Side-chain swaps in a nanobody against 3-dehydroquinate dehydratase

The target was 3-dehydroquinate dehydratase from Spirochaetota, an enzyme of the shikimate pathway.

Target sequence: MKKIHIVNGPNISHLHLREPEYYKNISLVDIENALNEFIIAKHFTNIDLAFFQSNSEGDIIKYLLDNLSNLDALIINPAAYSHYSLAISDTLAILKNQNKVIAEVHISNIFGREEDRKVSITAKYADIIIIGAGVEGYKLALEYISER

Starting nanobody: QVQLQESGGGLVQAGGSLRLSCAASGNQGQLLAFGWYRQAPGKERELVASITSNGDPNYADSVKGRFTISRDNAKNTVYLQMNSLKPEDTAVYYCAAKTYFRIGSGYEASRNQNYWGQGTQVTVSS

Folding the sequences together gives this model.
């Protein structure tokens, strides 16, 4: 039994209201459906998924620490916090020190955006980073984790 | 919570057939998949067959071509048709389900949950 948490940061719950050239019509439900379909096809009762989204840096930190003993791997899209949050980065260091697998995902190609988005502070602790693949980025991260 | 109730087990001669049913009740979310597991005395529980919410079946090699899994979405019930039964198919057969639940009001959290039935005995005599 492997417990995989998918954590999405700010505004990922409302991508249909964001810049359409970067996010098209992607929703949290699309991500959840794609990942649930993946585990059912290959992993049935061997993998369980948990999903969490918050706009709050503090809520994300609390969620990760509260679930530390019940988390084998993390797929995180920190959204804007990726680019400047030392607080989330320090929390990811704790997970890494506990031998958790960490995948960082960005729906859009952040290197094609504003200068401030071209740096990821949180990426330091990621085992894999997937950029610009939309919903497929989450599936690729899950596939990577499921083979380890 | 989801409750799973198996039925249709029993004693049958080798070469015979049985049909197992598993009814789900008390749903708290989206049912993602059913599966049938079996456990023979002194052996570990093993996956026999599974079926996803979109109807894709999967079978263990030892039962492929003899067993057919199907589901009736209207009744929230899964079936296992077991043909050409062999003495080595003797086991307790367990139904399993995986569900998906939202927690809170909106998109804040959700998770998988697994459920198991209490089992039904299948005995295949020569």
């Amino acid at each position: 039994m492997k417990k995989i948490h998918i954590v999405n940061g700010p505004n990922i719950s409302h991508l249909h209201l964001r810049e359409p050239e970067y996010y098209k019509n992607i929703s949290l439900v699309d991500i959840e459906n794609a990942l649930n379909e993946f585990i059912i096809a290959k992993h049935f009762t061997n993998i369980d998924l948990a999903f969490f989204q918050s706009n709050s840096e503090g809520d994300i930190i609390k969620y990760l620490l509260d679930n530390l003993s019940n988390l084998d791997a993390l797929i995180i899209n920190p959204a804007a916090y990726s680019h400047y949050s030392l607080a989330i980065s320090d929390t990811l260091a704790i997970l890494k020190n506990q031998n958790k697998v960490i995948a960082e995902v960005h729906i859009s190609n952040i290197f094609g955006r504003e200068e401030d988005r071209k740096v990821s502070i949180t990426a330091k602790y990621a085992d894999i980073i997937i950029i610009g693949a939309g919903v497929e980025g989450y599936k690729l991260a899950l596939e990577y984790i499921s083979e380890r | 919570q989801v409750q799973l109730q198996e039925s249709g087990g029993g004693l049958v001669q080798a070469g015979g057939s049985l049909r197992l049913s598993c009814a789900a009740s008390g749903n708290q979310g989206q049912l993602l998949a059913f599966g049938w597991y079996r456990q023979a005395p002194g052996k570990e529980r093993e996956l026999v067959a599974s079926i996803t919410s979109n109807g894709d079946p999967n079978y263990a090699d030892s039962v492929k071509g003899r067993f057919t899994i199907s589901r009736d979405n209207a009744k929230n019930t899964v079936y296992l048709q077991m043909n050409s039964l062999k003495p080595e198919d003797t086991a307790v057969y367990y139904c399993a389900a995986k569900t998906y639940f939202r927690i809170g009001s909106g998109y804040e959290a959700s998770r998988n949950q697994n459920y198991w039935g209490q089992g039904t005995q299948v005995t295949v005599s020569s």

The site comprised a target helix (L28 to I40), a loop (F44, T45) and a strand (I47 to Q53). Numbering is sequential along each chain. Every structure and outcome described here was computed, not measured. Each mutant was built from, and compared with, the best design so far, called the incumbent. Swapped residues always belong to the nanobody.

(1) Y107W and E108D changed CDR3, where Y107 had no steady contact and E108 paired its backbone with target Q53. The mutant came out far behind in the prediction. No reliable pose emerged, leaving neither swap individually accountable.

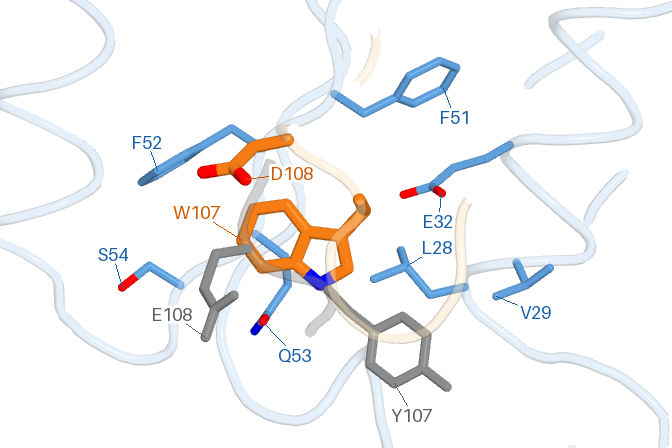
Y107W and E108D near target F52 and Q53, with old side chains gray, new ones orange and target residues blue. The close-ups each come from a single predicted structure, whose polar contacts are dashed; some don't hold up in repeat predictions, and the text doesn't count them.

(2) G35D in CDR1 and A96I in CDR3 replaced small residues that respectively grazed and packed against target F44. The calculation strongly disfavored the pair. The complex could not be modelled confidently; charge or bulk beside the aromatic ring may have been hard to accommodate.

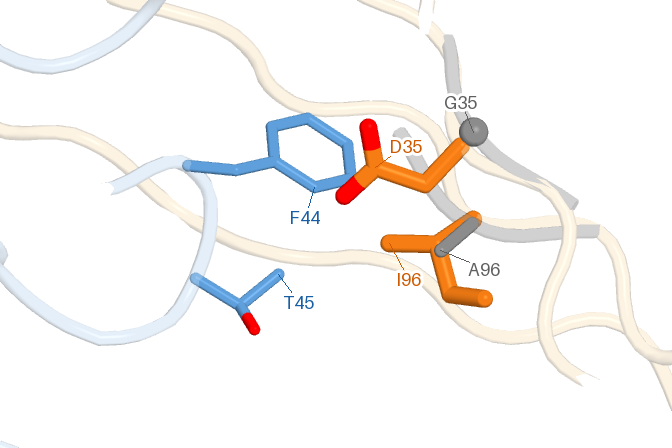
G35D and A96I, overlaid on the earlier pose, with target F44 and T45.

(3) R111I and N114E altered CDR3, where R111 lay against target A50, and N114 touched target T45 and hydrogen-bonded to D48. Predicted binding was much weaker. No dependable pose was found, though a glutamate near target D48 would plausibly be repelled.

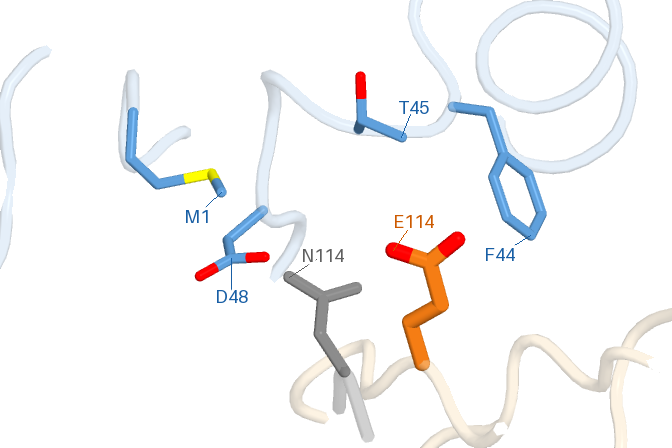
N114E with target T45 and D48.

(4) Q113T replaced a CDR3 residue without a steady target contact. The prediction was essentially unchanged, and the incumbent stayed. Threonine found no partner either, and nanobody Y100 lost its hydrogen bond to target E32 and its packing on F51 at little apparent cost.

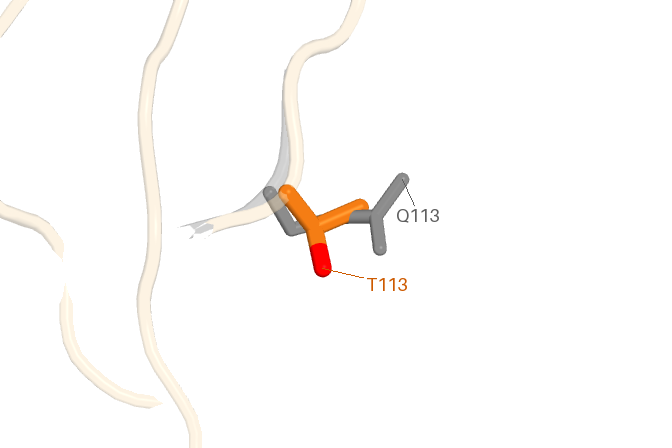
Q113T, with no target residue close enough to draw.

(5) L32N in CDR1 replaced a leucine resting on target N36, while Y100F in CDR3 removed a hydroxyl from a residue that hydrogen-bonded to target E32 and packed on E32 and F51. The mutant came out level and was not retained. N32 made no steady contact, and F100 settled against target N36 and I40, so a loss and a gain may have cancelled.

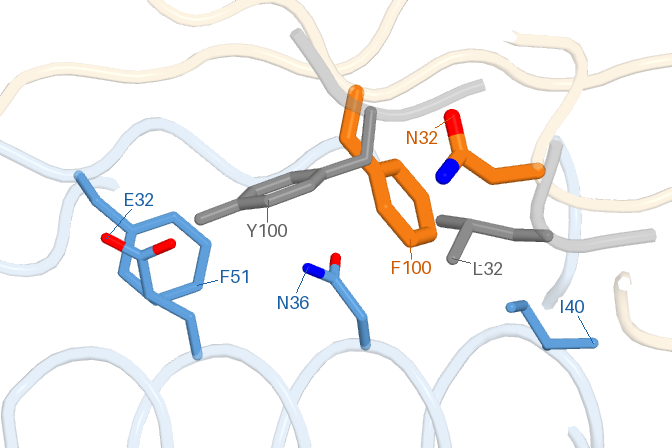
L32N and Y100F with target E32, N36, I40 and F51.

(6) Y107S accompanied N112Y in CDR3. Y107 lacked a steady partner, whereas N112 hydrogen-bonded to target N36 and the L49 backbone and packed on D48 and L49. The swaps were expected to reduce affinity sharply. No credible pose remained, perhaps because tyrosine was too large to sit against the strand.

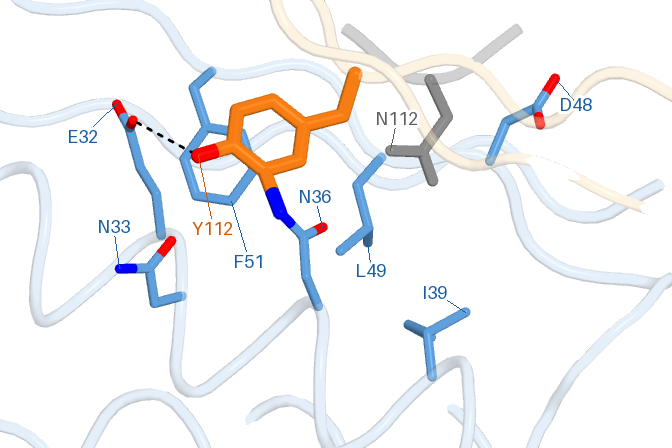
N112Y with target N36, D48 and L49.

(7) N112T alone replaced that same asparagine between target N36 and the strand. Predicted binding was stronger, and this mutant became the incumbent. T112 kept the backbone bonds to target L49, gave up N36 and hydrogen-bonded to D48. Nanobody N114 moved its hydrogen bond from target D48 to the T45 backbone, while nanobody S50 and Y100 gained packing on target F44 and N36, respectively. Threonine, compact and suited to extended backbones, probably fitted the strand pairing better.

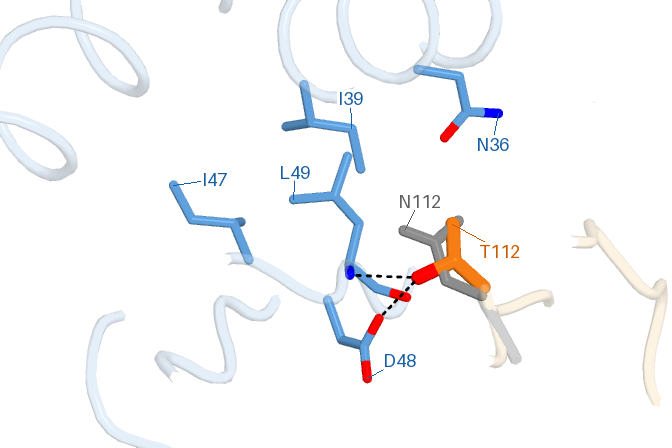
N112T with target N36, D48 and L49.

(8) K98R and N114F changed CDR3. K98 had packed on target I39 and F44, bonded to the F44 and I47 backbones and formed a salt bridge with D48; N114 had held target T45. The calculation showed no clear preference, so the incumbent remained. R98 kept the backbone bonds but lost the salt bridge, and F114 lay on T45. New contacts with target H43 and E32 may have offset the separation of nanobody A33 and Y37 from target F44.

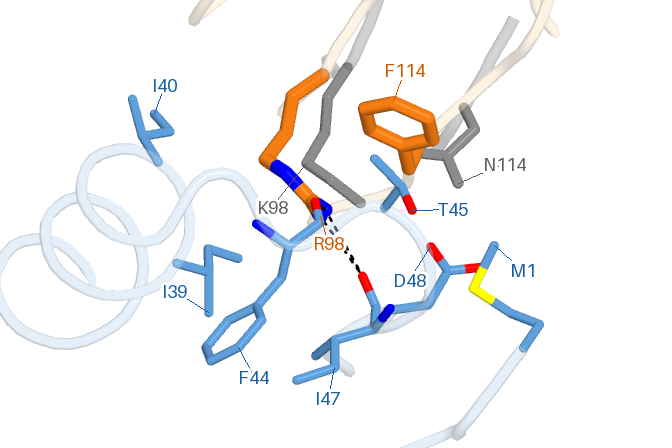
K98R and N114F with target I39, F44, T45 and D48.

(9) A109Y enlarged a CDR3 residue that only brushed target F51 and F52, while N114F again replaced the partner of target T45. The pair was heavily disfavored by the calculation. Y109 reached target F52 and Y63, and F114 packed on F44 and T45, but nanobody A96 lost F44. The added rings may have disturbed the existing fit.

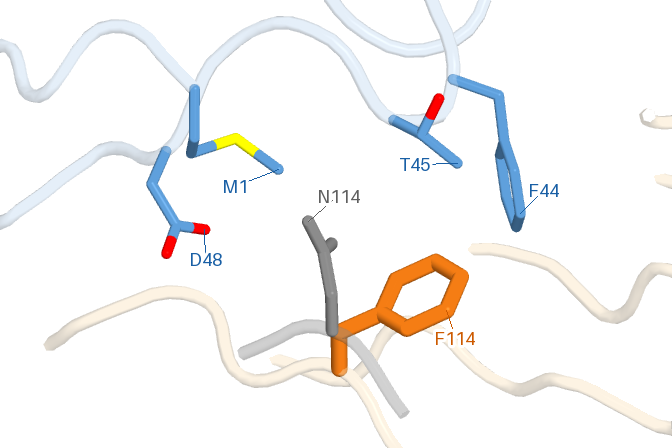
N114F with target F44, T45 and D48.

(10) R111V replaced the CDR3 arginine lying on target A50. This mutant fell far behind in the prediction. Valine still packed on A50, so the contacts did not explain the drop. Together with mutant 3, it suggested that short, branched hydrophobic residues suited this position poorly.

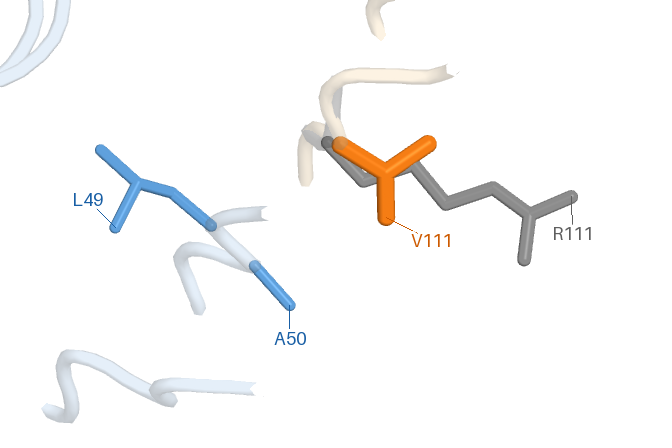
R111V with target L49 and A50.

(11) N114D introduced a negative charge where asparagine had packed on target T45 and bonded to its backbone. The swap was expected to reduce affinity. Those contacts disappeared and the aspartate sat near target D48, suggesting charge repulsion, as suspected for N114E.

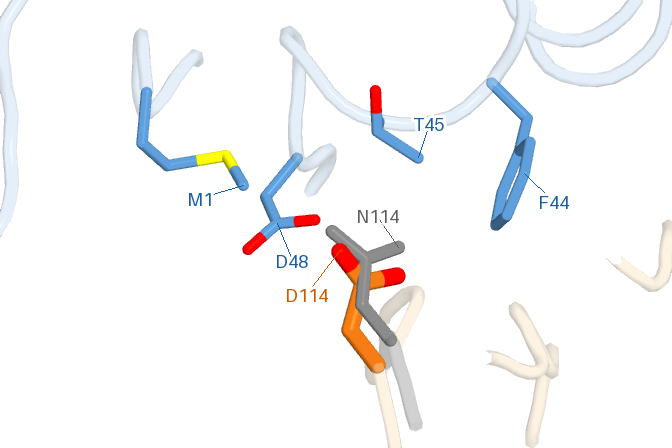
N114D with target T45 and D48.

(12) K98R replaced the lysine linking the target loop and D48, and Y107G removed a ring that now packed on target F52. Predicted binding was far weaker. No trustworthy pose resulted; glycine may have loosened CDR3, but its effect could not be separated from that of arginine.

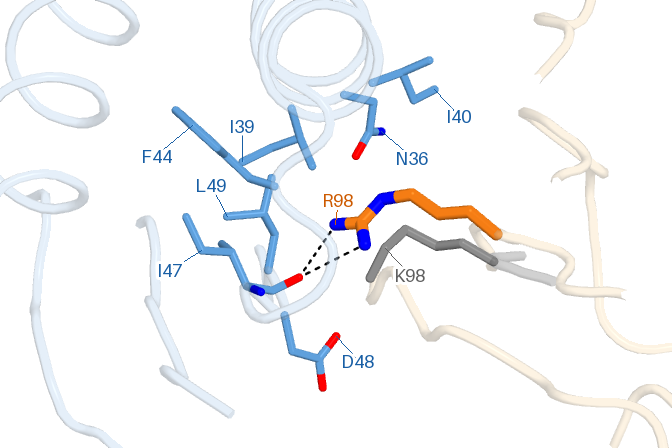
K98R with target I39, F44, I47 and D48.

(13) F34S changed a CDR1 residue in marginal contact with target F44, and Y100F replaced the tyrosine that hydrogen-bonded to target E32 and packed on E32, N36 and F51. The mutant came out ahead in the prediction and became the incumbent. S34 stayed marginal and F100 preserved the packing. Nanobody S110 gained a hydrogen bond to target E32, possibly replacing the hydroxyl's, while Y107 left target F52. Neither swap could be credited alone.

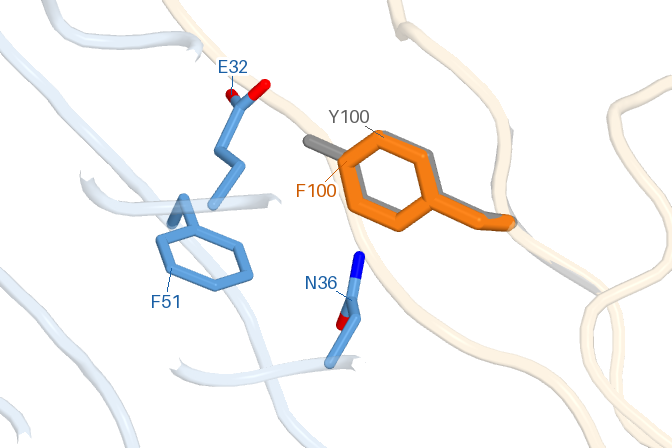
Y100F with target E32, N36 and F51.

(14) K98R and N114F were repeated on this incumbent, again replacing the partners of target F44, D48 and T45. The calculation strongly disfavored them. The pose shifted, with both new side chains on target I39 and I40, no salt bridge to D48, and nanobody A33 and Y37 off target F44. The contrast with mutant 8 suggested that tolerance depended on the surrounding sequence.

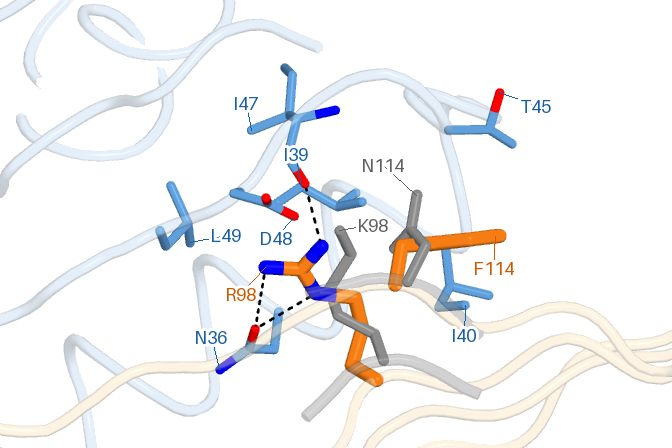
K98R and N114F with target I39, I40, T45 and D48, the old binder overlaid on the new pose.

(15) F100Y restored the hydroxyl to the ring packed on target E32, N36 and F51, and Q113T replaced a residue skimming target D48. Predicted binding was much weaker. Y100 bonded to E32 again but left N36 and F51, and nanobody Y37, S50 and T52 lost contacts with target T45, F44 and I40, respectively. T113 remained peripheral. Since Q113T had been neutral in mutant 4, tyrosine was the likelier cause.

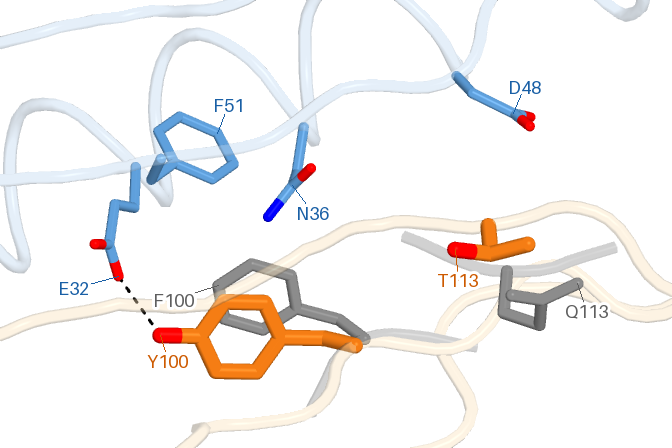
F100Y and Q113T with target E32, N36, D48 and F51.

(16) E108N changed the residue backbone-paired with target Q53, alongside Q113T near target D48. Predicted affinity was about the same, and neither swap was kept. N108 preserved the pairing, added a hydrogen bond to Q53 and touched target L28, while T113 remained marginal. The backbone probably mattered most at position 108.

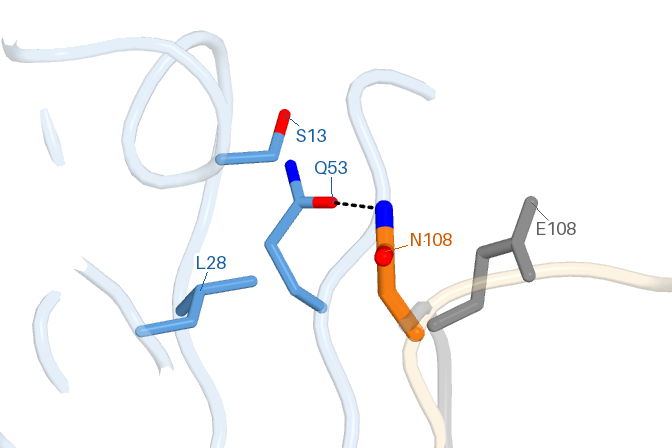
E108N with target L28 and Q53.

(17) L32Y enlarged the leucine on target N36 and I40, and F100V shrank the ring on target E32, N36 and F51. The mutant came out far behind in the prediction. No convincing pose was obtained; crowding at one position or lost packing at the other could have been responsible.

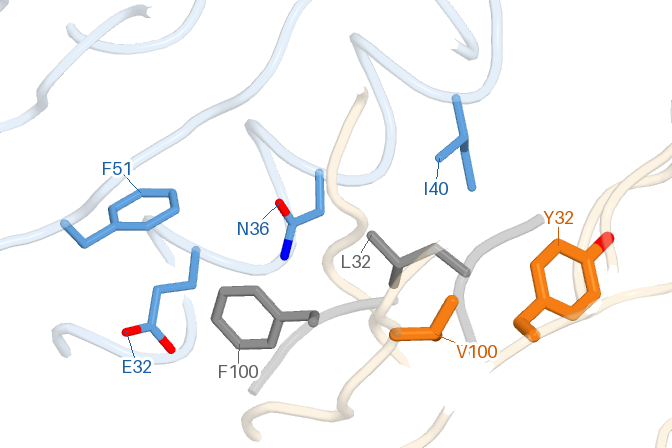
L32Y and F100V, overlaid on the earlier pose, with target E32, N36, I40 and F51.

The best design was mutant 13, carrying F34S, Y100F and N112T. Its interface was modelled with confidence, and its predicted binding was much stronger than that of the starting nanobody.

Final sequence: QVQLQESGGGLVQAGGSLRLSCAASGNQGQLLASGWYRQAPGKERELVASITSNGDPNYADSVKGRFTISRDNAKNTVYLQMNSLKPEDTAVYYCAAKTFFRIGSGYEASRTQNYWGQGTQVTVSS

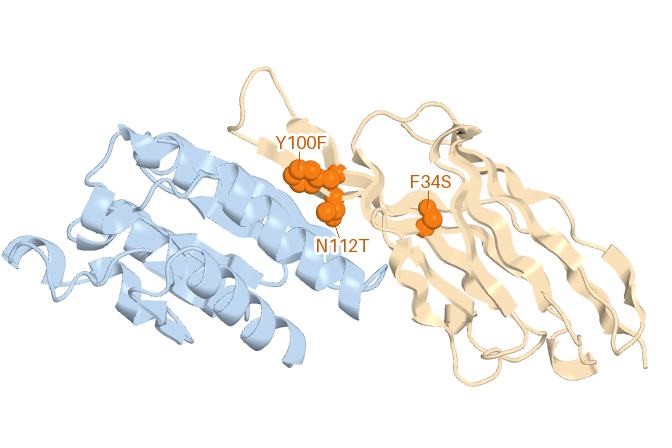
The final complex, with the target pale blue, the nanobody pale orange and side chains that differ from the start as orange spheres.

Overall, the predictions favored a CDR3 whose backbone paired with target L49, F51 and Q53 through nanobody positions 112, 110 and 108, with threonine at 112. Target F44 was surrounded by nanobody A33, Y37, S50, A96 and K98. Target D48 was matched by lysine at 98, and target T45 by neutral asparagine at 114, with Y37 and W116 alongside. On the helix, the favored arrangement had leucine at 32, phenylalanine at 100 alongside serine at 34, and R102 and S110 as polar partners for target E32.

The calculations argued against an acidic residue at 114 and against replacing R111 with valine. Less certainly, because the swaps came in pairs, they disfavored extra bulk at 96, 109 or 112, aspartate at 35, a small residue at 100, and replacing Y107. Additional contacts alone did not ensure stronger predicted binding.